# Replacing residues in a minibinder for an acetyltransferase

The target is ribosomal protein S18-alanine N-acetyltransferase from Anaerolineae: MTQPIPFKIIPLTIEDLPAAAAIETAAYATHPPQRDYQRELNSDLAHYLALRVLFTTLYDSPSDSSLAKLVGVAGFWLLADEIHVVTIAVEPHWKGLGLGEWLFIALLEAGQAAGGQIATLEVRPSNRSALSLYRKYGFEETGRRKAYYPDNEDALILTTPPLADPAYQAFLAAQKIELRQKLSKIEIDQFL

The starting binder has 64 residues: MDDYTFRFFFERILRLLERYLKKNGYPVEVDYDFKDKEGLREYLKRILPPDIFELFDKILDRFE

The two are predicted to dock like this:
Amino acid sequence: MTQPIPFKIIPLTIEDLPAAAAIETAAYATHPPQRDYQRELNSDLAHYLALRVLFTTLYDSPSDSSLAKLVGVAGFWLLADEIHVVTIAVEPHWKGLGLGEWLFIALLEAGQAAGGQIATLEVRPSNRSALSLYRKYGFEETGRRKAYYPDNEDALILTTPPLADPAYQAFLAAQKIELRQKLSKIEIDQFL
Amino acid sequence: MDDYTFRFFFERILRLLERYLKKNGYPVEVDYDFKDKEGLREYLKRILPPDIFELFDKILDRFE
């Protein structure tokens, strides 16, 4: 039995862009990206996902999606068979609830559905929380770029095993079940 | 004007290039000093076999 959760993941819209930029600035506080969403969205390589909170149960408005609030953004570029993860960001007020993982799994699934066979990314060695998440999801170091970031920090290059591997798919499925149960217990009224 | 998006795209192309060169047994020697998409296209055309270049050429056409 799949329990409903008050969160929805859909494609990011042009109307979302100011909020998406604000979320990234807040989430990456020390090192916010200088991202041109409009230029990326004009390309057919970039795919962005919006994580929205659905407050409709509070306002007795069952079909009014205008009450949905953007609280997370994720993005990837699909290059040949590779999912290049661009960002995973959750608004700081909503962090610590598993939403980042939920959004990350959705990114991997969307990338795989679009033809991606592996996922890869760059990450600062100093970003311990991101490293922990990526390693949990089977990303392993496959390279390193010296002085990659503007402040001369190196980038670690992390890559998944083949996403179609049955063991990997079973792992993702198990994580989704756990996260959905956790997310179904969140009382969103506390975040109004 | 927005160098961040182009540099991000550029780095992704270089990583894809390195992977395909290694997979196909070609020597890997990549020059980072490209200033725009057309310079990168000309470089790739010079160093890649035609079938591999065609893959990258299509990717470059998808980036605005």

The target's site has a hydrophobic patch (Leu45, Trp77, Leu79), acidic residues (Asp81, Glu82, Glu122), basic residues (Arg39, Arg145) and a loop bearing Tyr148, Tyr149 and Pro150. The binder meets it with its first helix and the end of its third.

All structures here are computed, and each change's effect is inferred from those predictions rather than measured. Every step starts from the incumbent, the best design so far.

## Y4F/F8V

What does Y4F/F8V do to the strength of the complex? It is predicted to strengthen it.

The binder's Tyr4 lies against the target's Gln34 and Arg35, whereas Phe4 settles on the target's Tyr148, Tyr149 and Pro150. Shrinking binder position 8 trades target Trp77 and Val86 for Tyr148, and binder Arg7 gains hydrogen bonds to the nearby target backbone. Nonpolar packing on this ring-rich loop may outweigh the contacts lost elsewhere, though neither replacement can be credited alone. Both carry forward.

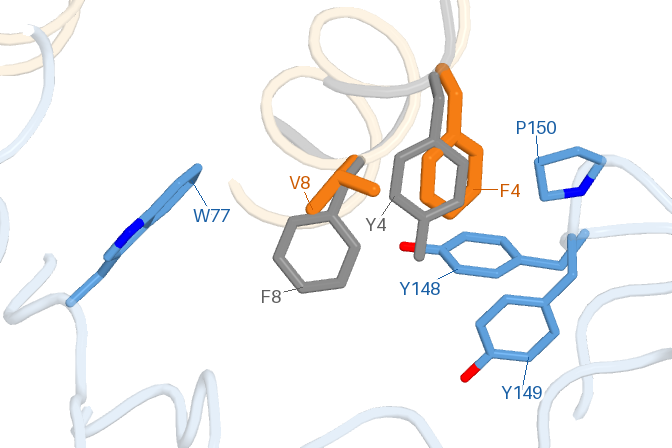
Y4F/F8V, with the old binder laid onto the new pose: old side chains are gray, new ones orange, and target Trp77, Tyr148, Tyr149 and Pro150 blue. Each close-up shows one of several predicted models, with close polar atoms joined by dashes; the text counts only contacts that most of the models share.

## E11D/E64N

Does binding get worse or better with E11D/E64N? Better, by prediction.

The binder's shorter Asp11 keeps the salt bridge to target Arg145 and now packs against it too, despite nearing the target's acidic Glu122. Binder position 64 only grazes target Arg39 before and after. A snugger charge pair is a plausible explanation, but the replacements are not tested separately. This variant becomes the incumbent.

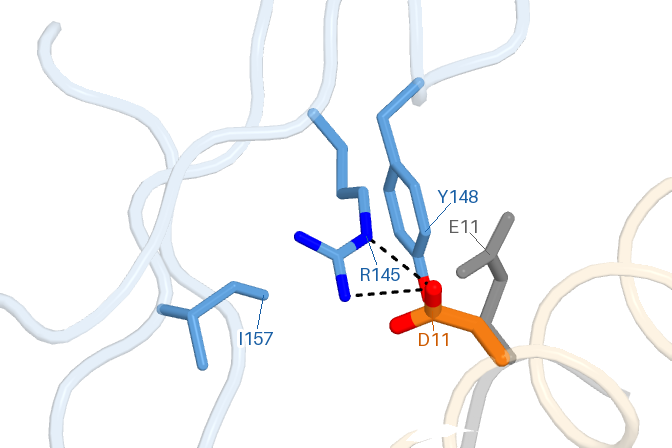
E11D beside target Arg145, Tyr148 and Ile157.

## D2I/T5E/I52M

Does D2I/T5E/I52M hurt binding? No, it is predicted to help.

The binder's Thr5 has no lasting contact in the incumbent. Glu5 forms a salt bridge with target Arg39 and a hydrogen bond to the backbone of target Asp36, although the target's Glu40 is close. Binder Asp3 also pairs with that arginine, while positions 2 and 52 stay off the interface. The gain probably reflects this charge matching. All three replacements are kept.

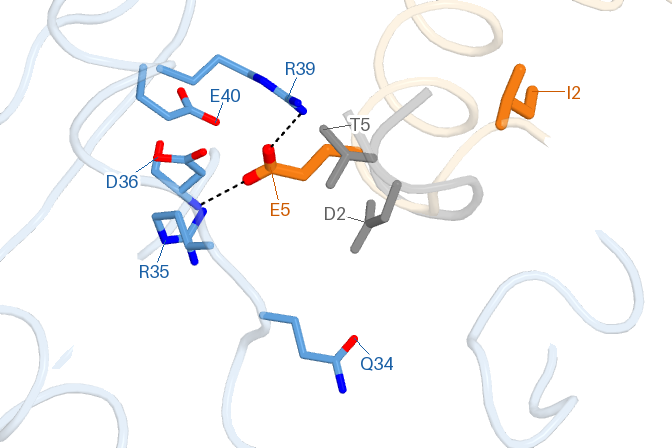
T5E and D2I with target Asp36, Arg39 and Glu40.

## V28I/F63I

What does V28I/F63I do to the strength of the complex? It weakens the modelled complex.

Binder position 28 stays away from the target, and Ile63 touches target Leu45 and Trp77 just as Phe63 does. Elsewhere, the binder loses Asp3's salt bridge and Glu5's hydrogen bond. A branched side chain may seat the binder differently from a flat ring, even with the same neighbors. The incumbent stays.

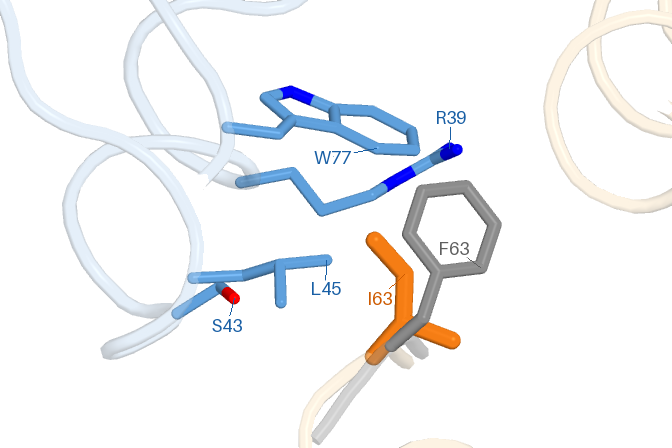
F63I among target Arg39, Ser43, Leu45 and Trp77.

## F4S/R12H/R19M

Is binding worse or better with F4S/R12H/R19M? It is predicted to be far worse.

The variant cannot be placed reliably on the target, so only the old contacts offer clues. The binder's Phe4 covers the target's Tyr148 loop, its Arg12 pairs with target Glu122, and its Arg19 with target Asp81 and Glu82. Serine is small and polar, histidine mostly neutral and methionine uncharged, so several anchors probably fail together. None of these replacements is kept.

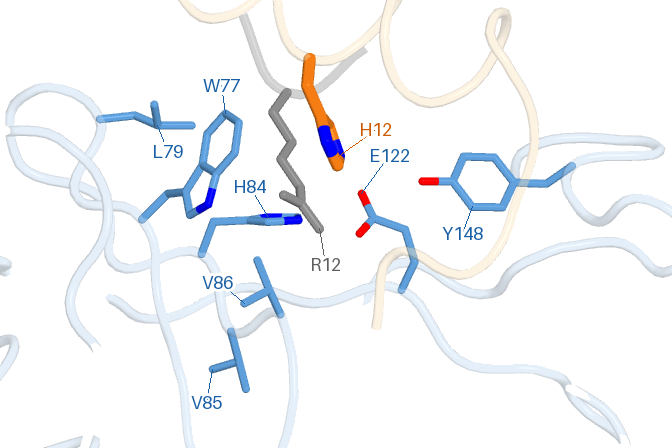
R12H with target Trp77, His84 and Glu122.

## F9A/L16F/K35E/R62G

Does F9A/L16F/K35E/R62G hurt binding? Yes, predicted binding suffers badly.

The binder's Ala9 still touches target Trp77 but no longer reaches Leu45. Binder Gly62 gives up the arginine's contacts with target Ser43, Asp44 and Leu45. Position 16 keeps its partners and position 35 has none, while binder Tyr20 loses a hydrogen bond to target Asp81. Thinner cover of the hydrophobic patch may contribute, but no single replacement can be blamed. The incumbent stands.

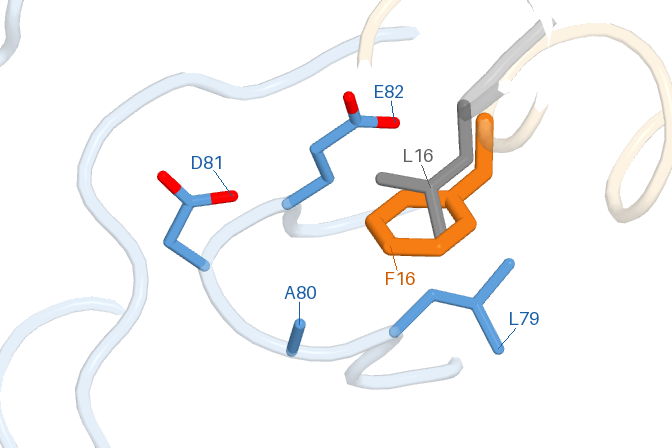
L16F beside target Leu79, Ala80, Asp81 and Glu82.

## R15Q/R19M/R62H

How does R15Q/R19M/R62H affect the strength of the complex? It is expected to weaken it greatly.

No dependable bound arrangement emerges. In the incumbent, binder Arg15 pairs with target Glu122, binder Arg19 with target Asp81 and Glu82, and binder Arg62 rests on target Asp44 and Leu45. Removing so much positive charge opposite an acidic surface is a likely cause. The variant is dropped.

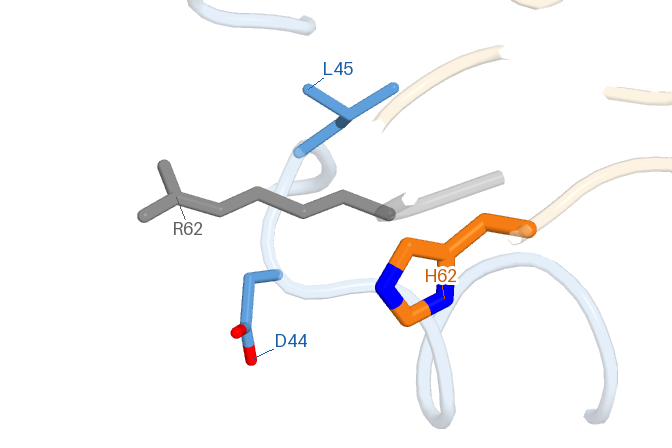
R62H near target Asp44 and Leu45, with the variant laid onto the earlier pose.

## E5N/R7N/F63Y

Does E5N/R7N/F63Y make binding worse or better? Far worse, by prediction.

The binder's placement is again uncertain. Its Asn5 lacks the charge that pairs Glu5 with target Arg39, and its Tyr63 adds a hydroxyl to a ring that faces the target's nonpolar Leu45 and Trp77. Either could be costly, whereas binder Arg7 only brushes target Tyr148 in the incumbent. Nothing carries forward.

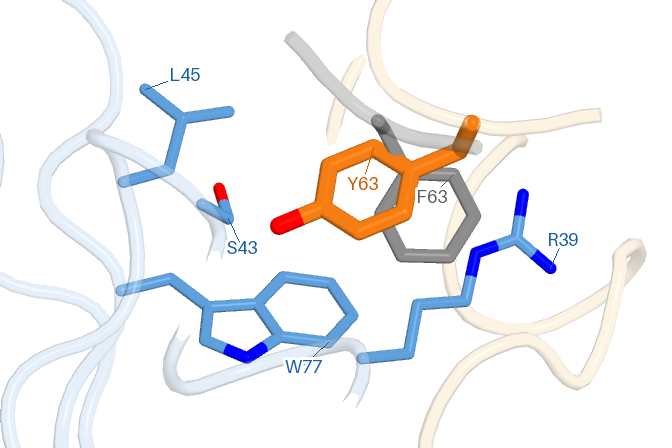
F63Y with target Arg39, Ser43, Leu45 and Trp77.

## M1G/I13V/Y26I/R62G

Does M1G/I13V/Y26I/R62G hurt binding? No, computed binding improves.

Binder positions 1 and 26 have no steady partners, and position 13 only skims target Leu79. Binder Gly62 loses the packing on target Asp44 and Leu45 but keeps the hydrogen bond to target Ser43, which uses the binder's backbone. The arginine is evidently dispensable here, though the contacts do not explain the gain. All four replacements join the incumbent.

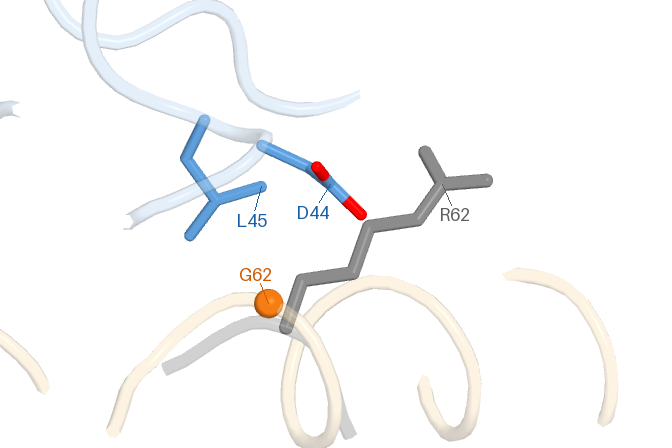
R62G beside target Asp44 and Leu45.

## F9L/I59W

What does F9L/I59W do to the strength of the complex? It weakens the predicted complex severely.

The binder's Leu9 loses Phe9's hold on target Leu45 and Trp77. Binder Trp59 spreads over both, as well as target Leu79, the partner of Ile59. The patch remains covered, but the binder's Tyr20 and Gly62 lose their hydrogen bonds, suggesting that moving bulk between the helices disturbs the fit. The incumbent is unchanged.

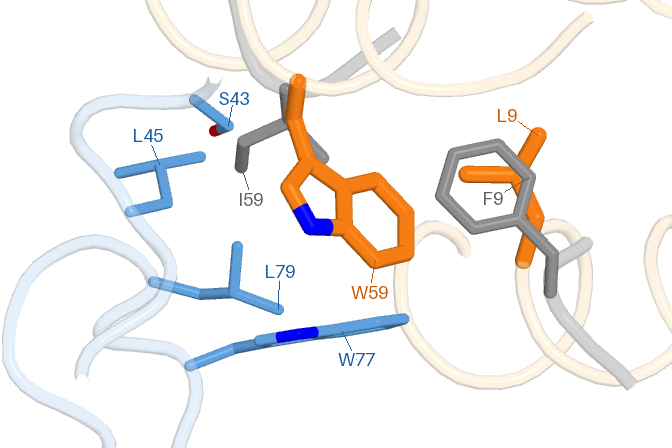
I59W and F9L with target Leu45, Trp77 and Leu79, the old binder laid onto the new pose.

## D11M/Y20R

Does binding get worse or better with D11M/Y20R? Much worse, as modelled.

The binder's Met11 still lies against target Arg145 and Tyr148 but cannot form the aspartate's salt bridge. Binder Arg20 makes a salt bridge to target Asp81 in place of the tyrosine's hydrogen bond and packing. The new charge pair apparently cannot repay what is lost at one or both positions. Neither replacement is kept.

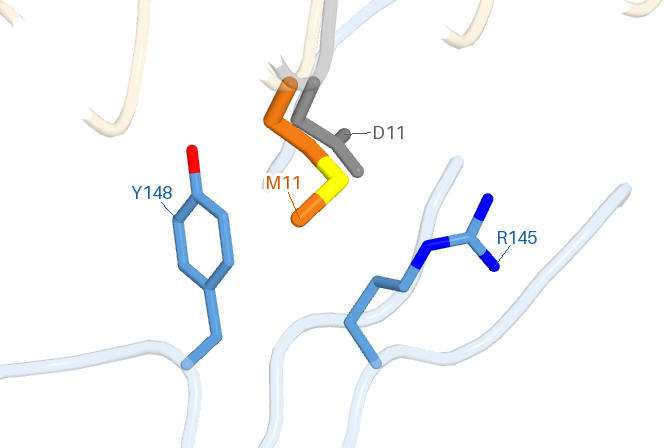
D11M beside target Arg145 and Tyr148.

## Y20R/I59V

Does Y20R/I59V hurt binding? Yes, the predicted loss is large.

Binder Arg20 again pairs with target Asp81, while position 59, now smaller, moves from target Leu79 to Leu45. The binder's Leu55, Gly62 and Phe63 lose their contacts with target Ala80, Ser43 and Trp77, respectively, so the third helix seems to shift. Y20R appears in two poor variants, which casts suspicion on it without isolating it. The incumbent stays.

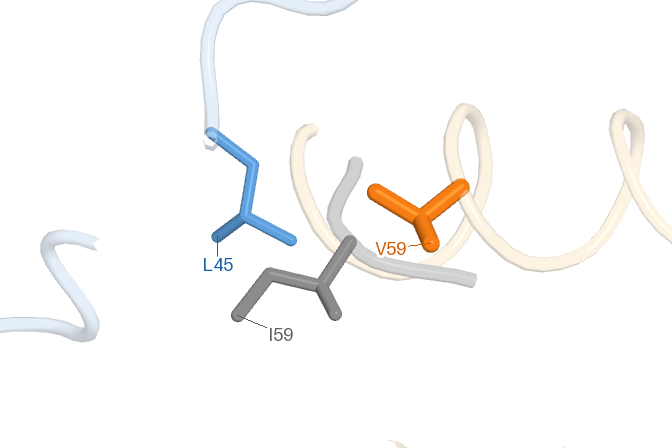
I59V near target Leu45, with the old binder laid onto the new pose.

## E5G/F9A

What does E5G/F9A do to the strength of the complex? It is predicted to weaken it.

Binder position 5 loses its salt bridge to target Arg39, and position 9 loses target Leu45 while keeping Trp77. Glycine also tends to destabilize helices. The binder's Phe63 picks up the contact with that leucine, apparently without making up the difference. The variant is set aside.

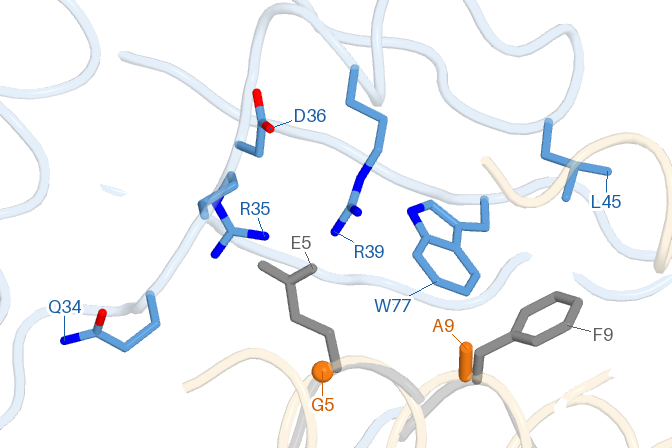
E5G/F9A with target Asp36, Arg39, Leu45 and Trp77.

## D11W/R12T/R15A/Y20K

Is binding worse or better with D11W/R12T/R15A/Y20K? It is expected to be far worse.

The prediction finds no trustworthy placement. The incumbent's Asp11 pairs with target Arg145, its Arg12 and Arg15 with target Glu122, and its Tyr20 hydrogen-bonds to target Asp81. Tryptophan, threonine and alanine cannot form salt bridges, so the central charge network probably collapses. The incumbent remains.

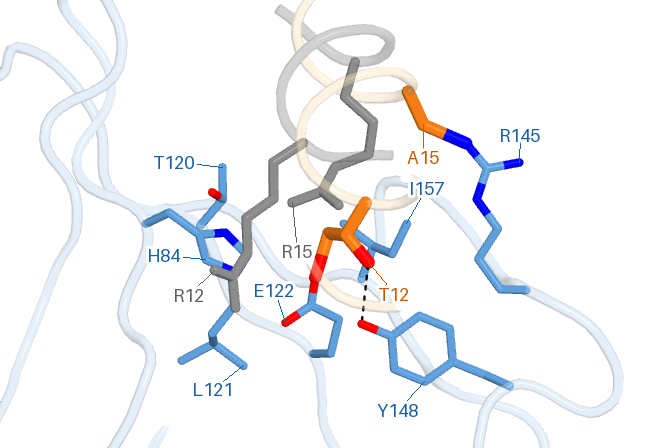
R12T and R15A with target His84, Glu122, Arg145 and Ile157.

## F4E/N64Q

Does F4E/N64Q hurt binding? Yes, modelled binding falls sharply.

Where the binder's Phe4 covers target Tyr148, Tyr149 and Pro150, Glu4 scarcely reaches the proline, and binder Val8 loses its packing too. A carboxylate probably suits these rings poorly. Binder Gln64 also lacks Asn64's backbone hydrogen bond to target Arg39, so the blame may be shared. Both replacements are dropped.

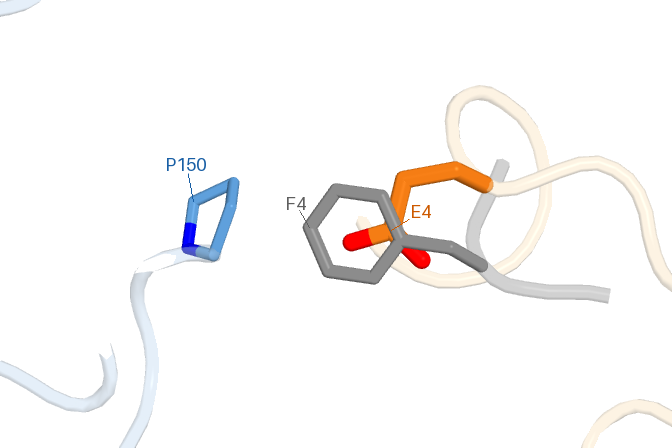
F4E near target Pro150, with the old binder laid onto the new pose.

## L16A/G62Y

How does L16A/G62Y affect the strength of the complex? It greatly weakens the computed complex.

The binder's Leu16 fills the space against target Leu79, Ala80 and Glu82, while Ala16 makes only glancing contacts. Binder Tyr62 loses the hydrogen bond to target Ser43 and finds no new partner, and binder Tyr20 lets go of target Asp81. A gap at one position and unused bulk at the other may both matter. The incumbent holds.

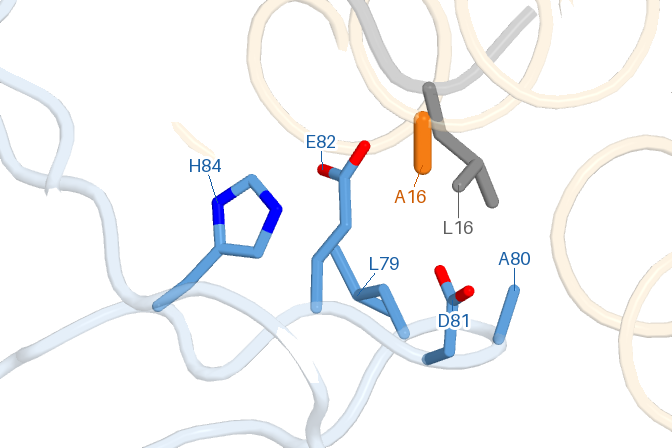
L16A with target Leu79, Ala80, Glu82 and His84.

## F6M

Does F6M make binding worse or better? Better, by prediction.

The binder's Phe6 has no steady target contact, and Met6 only brushes target Arg39. Elsewhere, binder Phe63 gains packing on that arginine, and binder Arg15 on target Glu122. As a lone replacement, F6M earns the credit, though its effect seems indirect: a flexible side chain may let its neighbors settle. It carries forward.

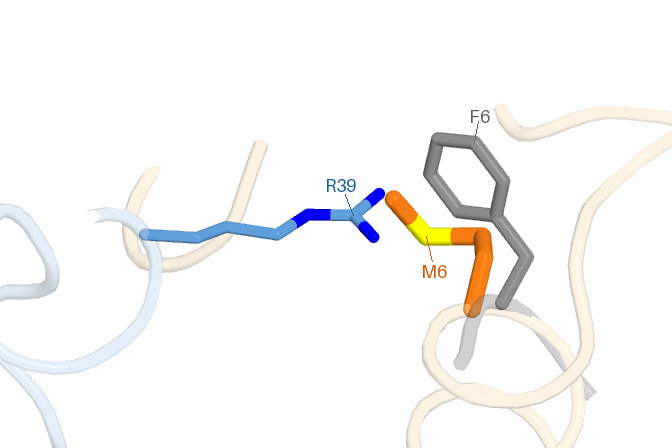
F6M beside target Arg39.

## M6Y/F63L

Does M6Y/F63L hurt binding? Yes, it is predicted to hurt.

Binder Tyr6 grazes target Arg39 much as methionine does. Binder Leu63 makes only light contacts where Phe63 packs against target Arg39 and Trp77, and binder Asp3 loses its salt bridge. Losing the ring at 63, restoring one at 6, or both could be responsible. The incumbent stays.

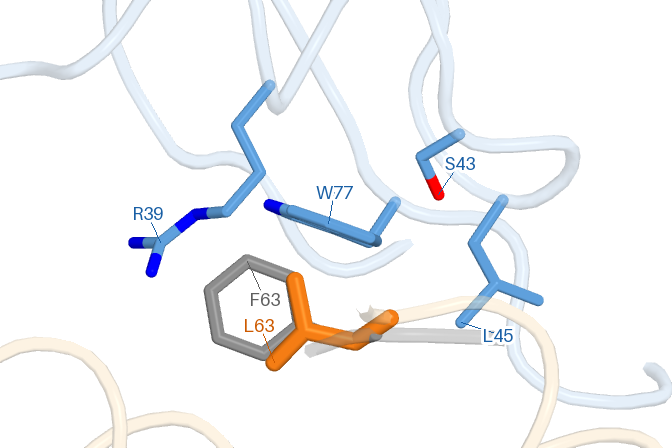
F63L among target Arg39, Ser43, Leu45 and Trp77.

## What this target wants

The best design is the F6M incumbent. Its interface is confidently modelled, and its predicted binding is far better than the starting binder's.

Its sequence is: GIDFEMRVFFDRVLRLLERYLKKNGIPVEVDYDFKDKEGLREYLKRILPPDMFELFDKILDGFN

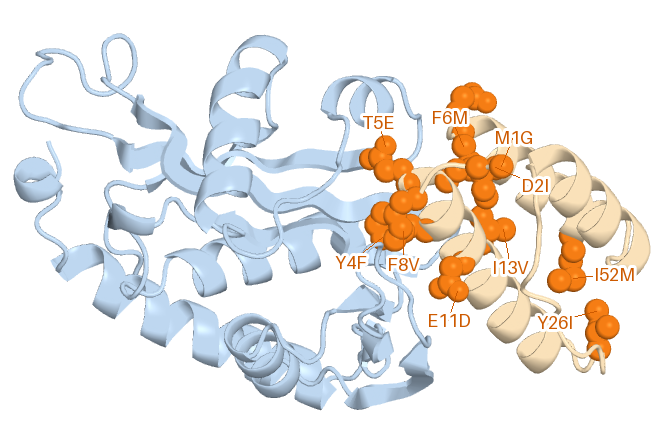
The whole final complex, with the target pale blue, the binder pale orange and side chains that differ from the start as orange spheres.

The predictions favor a first helix whose charges complement the target's. Binder acids at 3 and 5 face target Arg39, and an aspartate at 11 faces target Arg145. Binder arginines at 12 and 15 meet target Glu122, and another at 19 meets target Asp81 and Glu82, with the binder's Tyr20 and Lys23 also engaging that aspartate.

They also favor well-fitted nonpolar side chains. The binder's Phe4 and Val8 sit on the target's Tyr148 loop, its Phe9 and Phe63 on target Trp77, and its Leu16 and Ile59 on target Leu79. Methionine is preferred to phenylalanine at binder position 6, and glycine suffices at 62, where the backbone makes the contact.

Most replacements come in groups, so advice on any one position remains an inference. On that footing, the predictions argue against neutralizing the first helix's salt bridges, making position 4 small or charged, shrinking 9 or 16, resizing 59, exchanging Tyr20 for a basic residue, or replacing Phe63.